The target was the AMP-binding protein of Pseudomonas aeruginosa.

Target sequence: MKLLHECLVRSAREYPGNIAVVDQAGSCSYAELDARAEAYAGLLVALGVGRGERILLWAEKSVELPALMQGALRQGVVYVPVDPLGPVSRLEKILADSGASLVFSTASRLADLDALERRPRIVVLDDPACPLHWSHVELPASASAPEEIGEHDLAYILYTSGSTGTPKGVALSPPQCPGLRGVGQ

Starting minibinder: SFRLVPLNDAASMFFALHTFSVIEQLGFSEELEEFLEEVLEKIESPEGKKIEEEDKEELKEYIEEIKSR

The two are predicted to dock like this:
């Protein structure tokens, strides 16, 4: 099966030293991004987040988001991006509607998340000094990929910014990677 | 600032198109539109000639899908 996560794996193999992402902390090569994606895949296993489960992404743009999205794709975990500039009350509605088991966020957002009536499990992406930062989780020696993830599995859910206050999610399957159609592992 | 840097191959372009569109999907933005045009330029550039025509067609179709959101 040729899925979106296979595109990054291929690019990292063929162009390992080329820059893939630039953020405020610097630049990240394709090989480094792939390795970080694999670390996030292992993190999801270590946290017990299984195939078909949802995770919320509530953080500013950085290298962590592409890496985490790719790690989720590798494990069949469904990611749900949430506007990092939006109010926590909208995140709460999306959390309830999606049934997500985990929120990936930032240290600055912890006070808002801790105040929720149904406080989710929280992982912090941006501050290694934070006790909830993902670097404090012991990763497995290897992360087994689930059985073949196919085009009929959900990959992500997009919630519209709608003015009505009731979020509506659109569930989407993994897109196919061009040029890899019909090629196995 | 945050940037994805596609290379001159279909796989890196498809990865970057999907990833950036999802990160920016919370509202169609000038940054997303500029990125889509950047990728179209790479596809049509001399460096993009090595991309298979079928892959170019798939990339262009995906760009149109993103624009329709």
């Amino acid at each position: 099966m040729k899925l979106l996560h296979e595109c990054l794996v291929r690019s990292a193999r063929e162009y390992p030293g080329n820059i893939a992402v630039v953020d405020q902390a610097g630049s990240c090569s394709y090989a480094e991004l792939d390795a970080r994606a694999e670390a996030y895949a292992g993190l999801l296993v270590a946290l017990g987040v299984g195939r078909g489960e949802r995770i919320l992404l509530w953080a500013e743009k950085s290298v962590e988001l592409p890496a985490l999205m790719q790690g989720a794709l590798r494990q069949g975990v469904v990611y749900v991006p949430v506007d990092p500039l939006g109010p926590v009350s909208r995140l709460e509605k999306i959390l309830a509607d999606s049934g997500a088991s985990l929120v990936f966020s930032t240290a600055s957002r912890l006070a808002d998340l801790d105040a929720l009536e149904r406080r989710p499990r929280i992982v912090v992406l941006d501050d290694p000094a934070c006790p909830l930062h993902w670097s404090h989780v012991e990763l497995p020696a290897s992360a087994s990929a689930p059985e073949e993830i196919g085009e009929h599995d959900l990959a992500y859910i997009l919630y519209t910014s709608g003015s009505t206050g009731t979020p509506k999610g659109v569930a989407l399957s993994p897109p196919q990677c061009p040029g890899l159609r019909g090629v196995g592992q | 600032s945050f940037r994805l840097v596609p290379l001159n191959d279909a796989a890196s372009m498809f990865f970057a198109l999907h990833t950036f569109s999802v990160i920016e999907q919370l509202g169609f933005s000038e940054e997303l539109e500029e990125f889509l045009e950047e990728v179209l330029e790479k596809i049509e550039s001399p460096e993009g000639k090595k991309i298979e025509e079928e892959d170019k067609e798939e990339l262009k179709e995906y760009i149109e899908e993103i624009k329709s959101r």

Every structure here was computed, and every verdict on binding was drawn from those models rather than measured.

The binder was altered by p.Ser12Phe/p.Phe15Tyr, both in its first helix, and its predicted grip was thereby loosened. Phe12 stayed beside target Tyr30 but lacked the serine's hydrogen bond to target Ser11. Tyr15 kept target Leu8, left Leu33 and Gln70, and gained Leu4 and a hydrogen bond to the backbone of Pro66. Neither replacement could be blamed alone, and the starting design remained the incumbent.

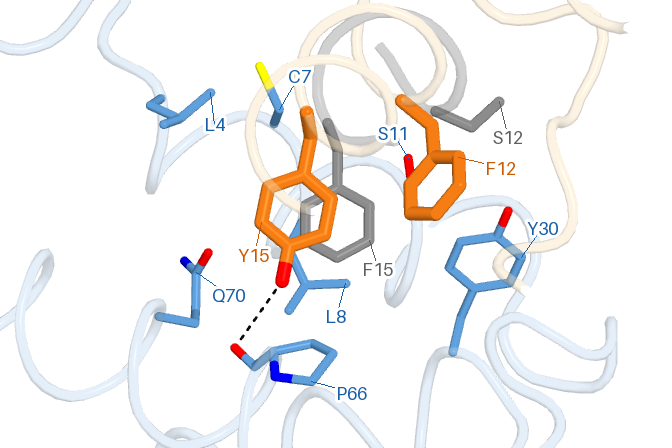
The p.Ser12Phe/p.Phe15Tyr replacements are shown near target Leu8, Ser11, Tyr30 and Pro66, with old side chains gray, new ones orange and target residues blue. The close-ups each come from a single predicted structure, whose polar contacts are dashed; the text goes by what most predictions agree on, which may be fewer bonds.

The binder was changed by p.Asp55Asn, in its third helix. What followed for predicted binding was no net effect. Asp55 had rested against target Pro178 and hydrogen-bonded to the backbone of Gly179, while the neutral amide only grazed them. That bond apparently contributed little, and the aspartate stayed.

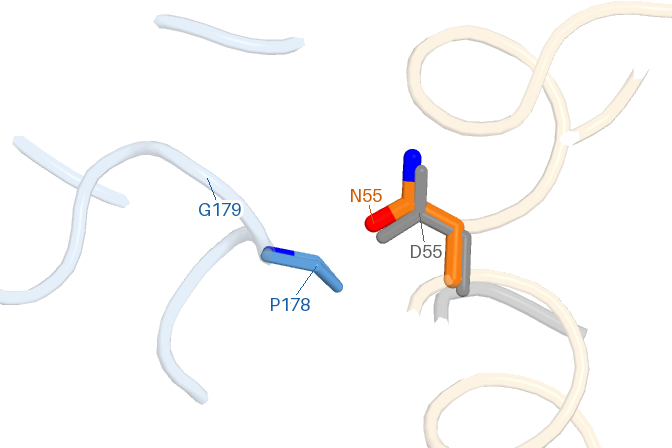
Here p.Asp55Asn is drawn with target Pro178 and Gly179.

The p.Ile23Leu variant was predicted to bind about as well as the incumbent. At the end of the first helix, leucine kept isoleucine's contacts with target Lys61 and Pro66 and also reached Leu65 and Met69. Either hydrophobic shape seemed to serve, so Ile23 remained.

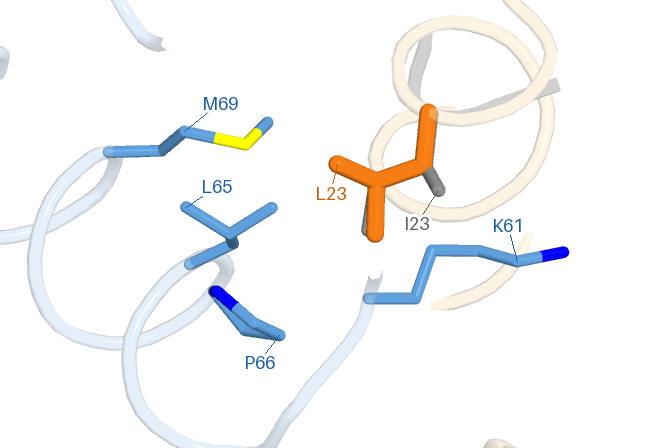
The p.Ile23Leu site appears with target Lys61, Leu65, Pro66 and Met69.

The binder was altered by p.Phe15Leu, and its modelled grip was thereby tightened. The ring had touched target Leu8, Leu33 and Gln70, whereas leucine settled against Leu8. Nearby, binder Ala10 met target Pro178, and binder Ser12 lost its hydrogen bond. A smaller hydrophobic side chain may have let the helix sit more comfortably. This design became the incumbent.

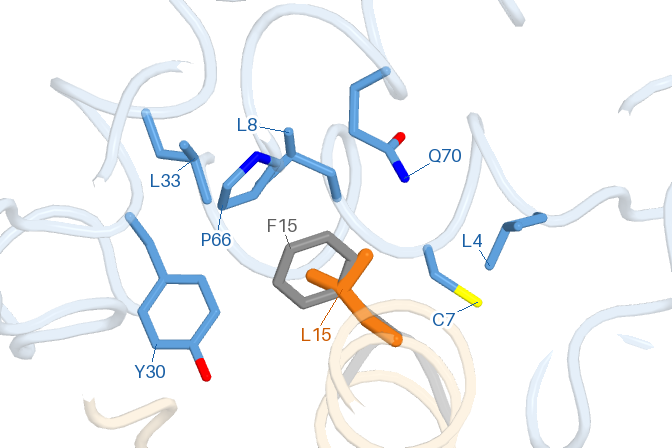
This view shows p.Phe15Leu among target Leu8, Leu33 and Gln70.

The binder was changed by p.Leu4Met, in its short strand, with no net effect on computed binding. Methionine preserved the contact with target Val21 and extended to Pro66. The extra reach brought no evident benefit, and leucine was retained.

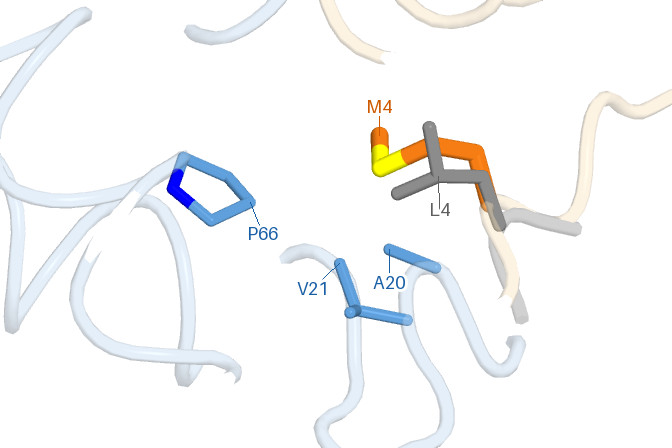
The p.Leu4Met replacement is pictured with target Val21 and Pro66.

The p.Ser12Ala variant was predicted to bind worse. Serine had nestled against target Tyr30, but alanine scarcely reached it or Ser11. Binder Asp9 gained a salt bridge to target Arg10 and a hydrogen bond to Tyr15, evidently without compensating. The hydroxyl probably helped fill this small space, and the incumbent stood.

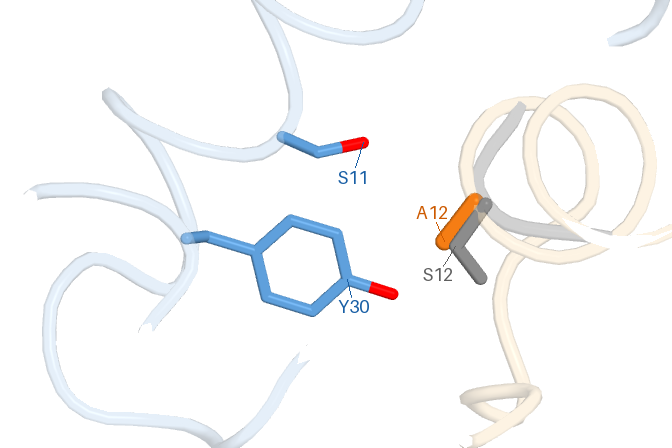
Here p.Ser12Ala is seen beside target Ser11 and Tyr30.

The binder was altered by p.Phe2His, in its N-terminal loop, and its predicted grip was greatly loosened. Phenylalanine had lain against target Val21, Lys61, Ser62 and Pro66. Histidine lost Pro66, approached Asp23 and hydrogen-bonded to the backbone of Ser62. A smaller, polar ring was presumably a poor cover for valine and proline, even with the new bond. Phe2 stayed.

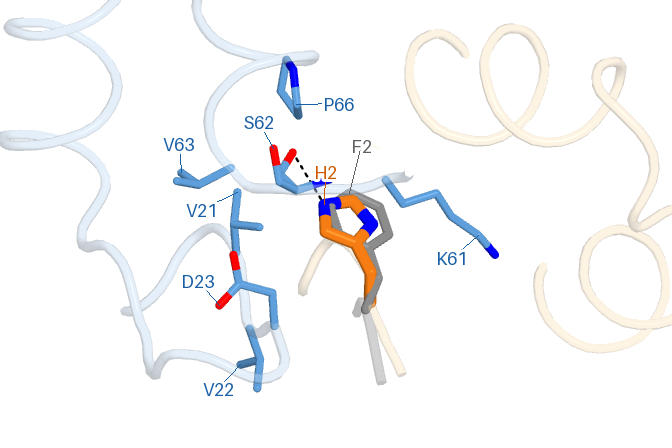
The p.Phe2His site is drawn with target Val21, Asp23, Lys61, Ser62 and Pro66.

The binder was changed by p.Ile23Arg/p.Leu26Lys, and what followed for modelled binding was impairment. Ile23 had engaged target Lys61, Leu65 and Pro66, while Leu26, in the following loop, had met Pro81, Val82 and Asp83. Arginine merely brushed Lys61 and Pro81, and lysine found no lasting partner. Positive charges likely suited this largely nonpolar surface poorly, though their separate costs were unknown. Both were discarded.

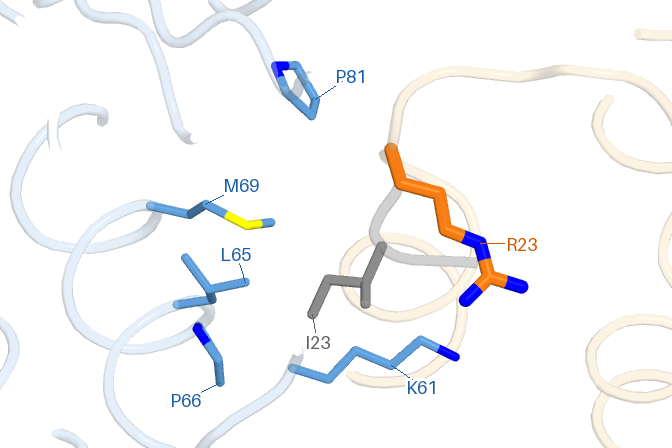
The p.Ile23Arg replacement appears with target Lys61, Leu65, Pro66 and Pro81.

The p.Leu4Tyr/p.Ser12Phe variant was predicted to bind far worse. Tyr4 touched target Val21 and Pro66, as the tolerated methionine had. Phe12 touched target Ser11 but lost Tyr30, and binder Ala10 parted from target Pro178. Phe12 had now appeared in two weakened designs, making its bulk suspect, but it was never tested alone. The incumbent was unchanged.

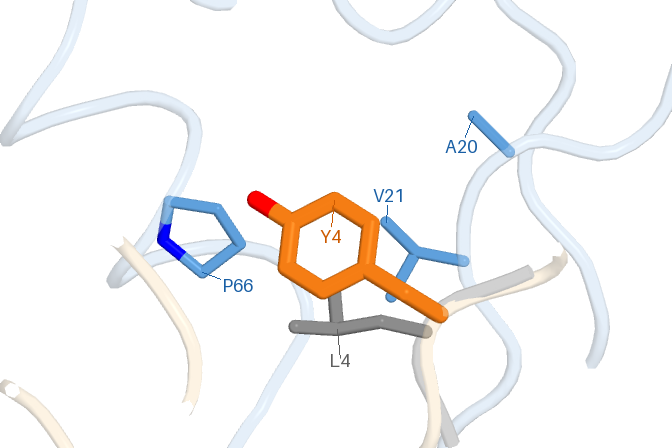
This view shows p.Leu4Tyr with target Ala20, Val21 and Pro66.

The binder was altered by p.Phe14Met, in the first helix, and its computed grip was thereby tightened. Phenylalanine had spanned target Leu4, Cys7 and the loop from Pro175 to Pro178; methionine touched just Pro175 and Pro178. Meanwhile binder His18 gained contacts at target Pro174 and Pro175, and binder Tyr62 at Pro175. The flexible side chain perhaps let its neighbours draw closer to this proline-rich loop. Met14 joined Leu15 in the new incumbent.

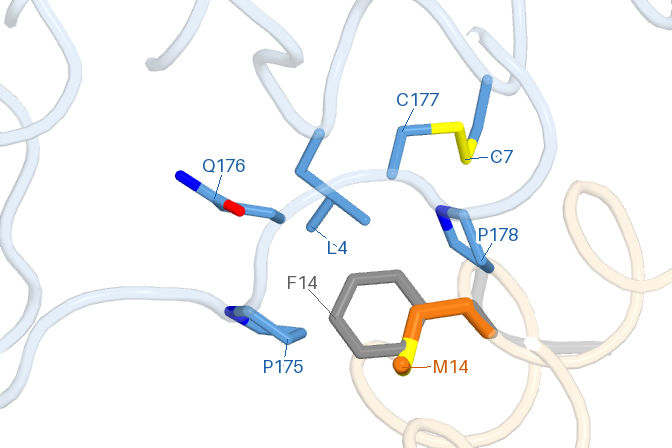
Here p.Phe14Met is set among target Leu4, Cys7, Pro175 and Pro178.

The binder was changed by p.Ala11Pro/p.Gln25Gly. What followed for predicted binding was enhancement. Ala11 had touched only target Cys7, while proline added Cys177, Gly179 and Leu180. Gly25, in the loop after the first helix, gave up most of glutamine's contact with target Leu158. Proline is often comfortable in a helix's first turn, and glycine eases a bend at its end, so either could have helped. Both were carried forward.

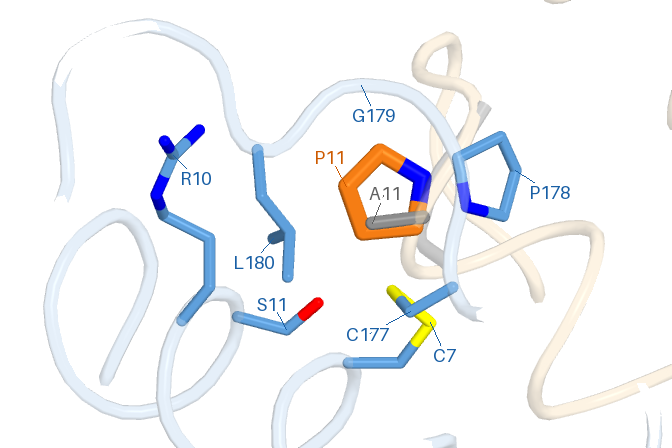
The p.Ala11Pro replacement is shown with target Cys7, Cys177, Gly179 and Leu180.

The p.Thr19Ser variant was predicted to bind about as well. In the first helix, threonine had leaned on target Pro66 and Met69, and without its methyl group serine hardly touched them. Binder Leu59 picked up target Pro178. The lost contacts seemed dispensable, but with nothing gained overall, Thr19 remained.

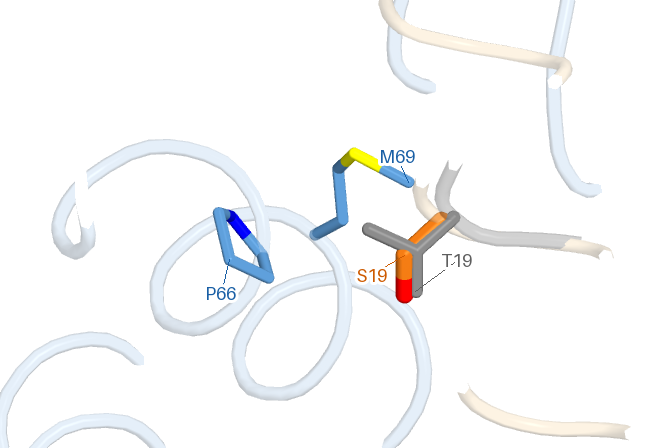
The p.Thr19Ser site is pictured with target Pro66 and Met69.

The binder was altered by p.Val5Leu/p.Pro11Met, and its modelled grip was kept much as it was. In the strand, Leu5 lost valine's close fit to target Ala20 but kept Ile19 and the backbone hydrogen bonds to Ala20 and Tyr30. Met11 held target Cys7 and Cys177, trading Gly179 and Leu180 for Arg10. Both sites appeared tolerant, although opposing effects could have cancelled. Neither replacement was adopted.

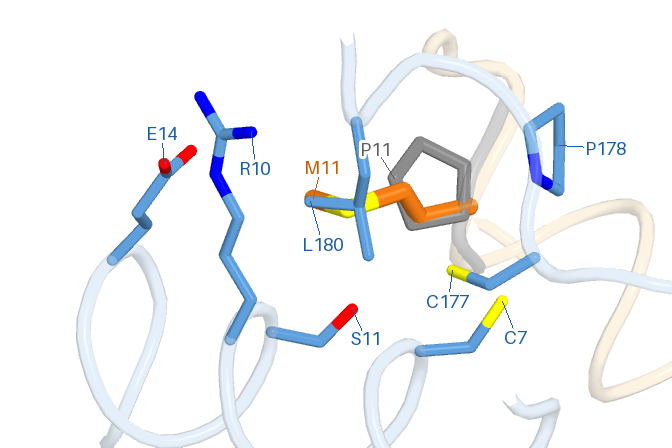
This view shows p.Pro11Met with target Cys7, Arg10, Cys177 and Leu180.

The binder was changed by p.Ser12Asn, and what followed for computed binding was impairment. Asparagine kept target Tyr30 and added a hydrogen bond to Ser11, yet binder Pro11 lost target Gly179 and binder Glu54 lost target Arg181. The local contacts did not explain the decline. Taken with alanine and phenylalanine, the result suggested a site sized for serine, which stayed.

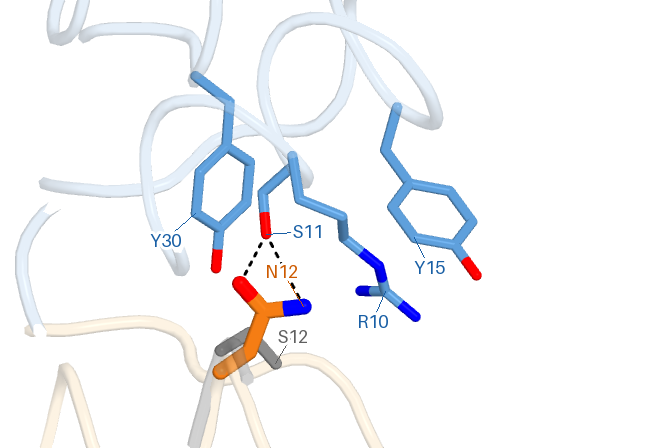
Here p.Ser12Asn is drawn with target Ser11 and Tyr30.

The p.Arg69Glu variant was predicted to bind far worse. Arginine, the binder's C-terminal residue, had hydrogen-bonded to target Tyr156, whereas the shorter, oppositely charged glutamate made no persistent contact. Binder Leu26 also shifted from target Leu158 to Pro81. The arginine may have anchored this edge of the interface, and it was retained.

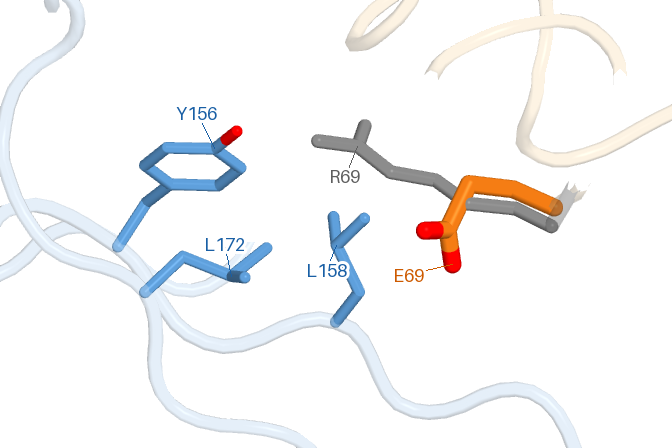
The p.Arg69Glu replacement appears with target Tyr156, Leu158 and Leu172.

The best design overall was therefore p.Ala11Pro/p.Phe14Met/p.Phe15Leu/p.Gln25Gly, predicted to bind far better than the starting binder, with a confidently modelled interface.

Its sequence: SFRLVPLNDAPSMMLALHTFSVIEGLGFSEELEEFLEEVLEKIESPEGKKIEEEDKEELKEYIEEIKSR

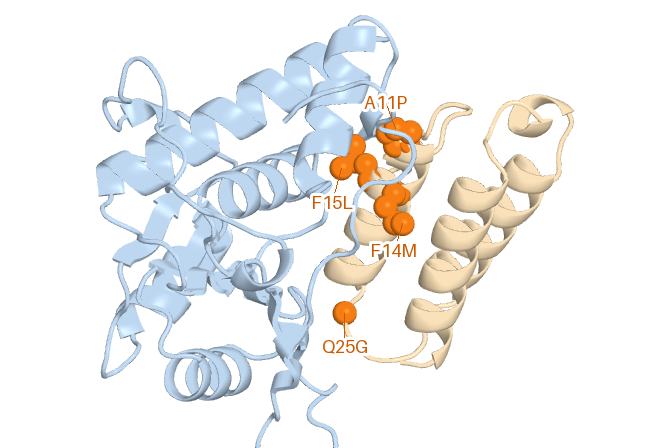
The whole final complex is shown with the target pale blue, the binder pale orange and side chains that differ from the start as orange spheres.

What, then, did this target want? The predictions favored a hydrophobic ring at binder position 2, over target Val21 and Pro66, followed by a strand whose Arg3 and Val5 paired through their backbones with target Val22 and Ala20. Along the first helix, they favored serine at 12 against target Tyr30, methionine at 14 against the target's proline-rich loop, leucine at 15 against target Leu8, and isoleucine or leucine at 23. Pro11 and Gly25 were favored as a pair. At the C-terminus, they favored Arg69 reaching target Tyr156. Binder His18, hydrogen-bonded to target Tyr79, and Val22 also lay in the interface, but were never varied.

Conservative replacements were tolerated at binder positions 4, 19 and 55. The predictions argued against histidine at 2, replacing Ser12, keeping phenylalanine at 14 or 15, paired positive charges at 23 and 26, and glutamate at 69. Throughout, they appeared to reward side chains that fitted their space more than those that simply touched more residues or added a hydrogen bond.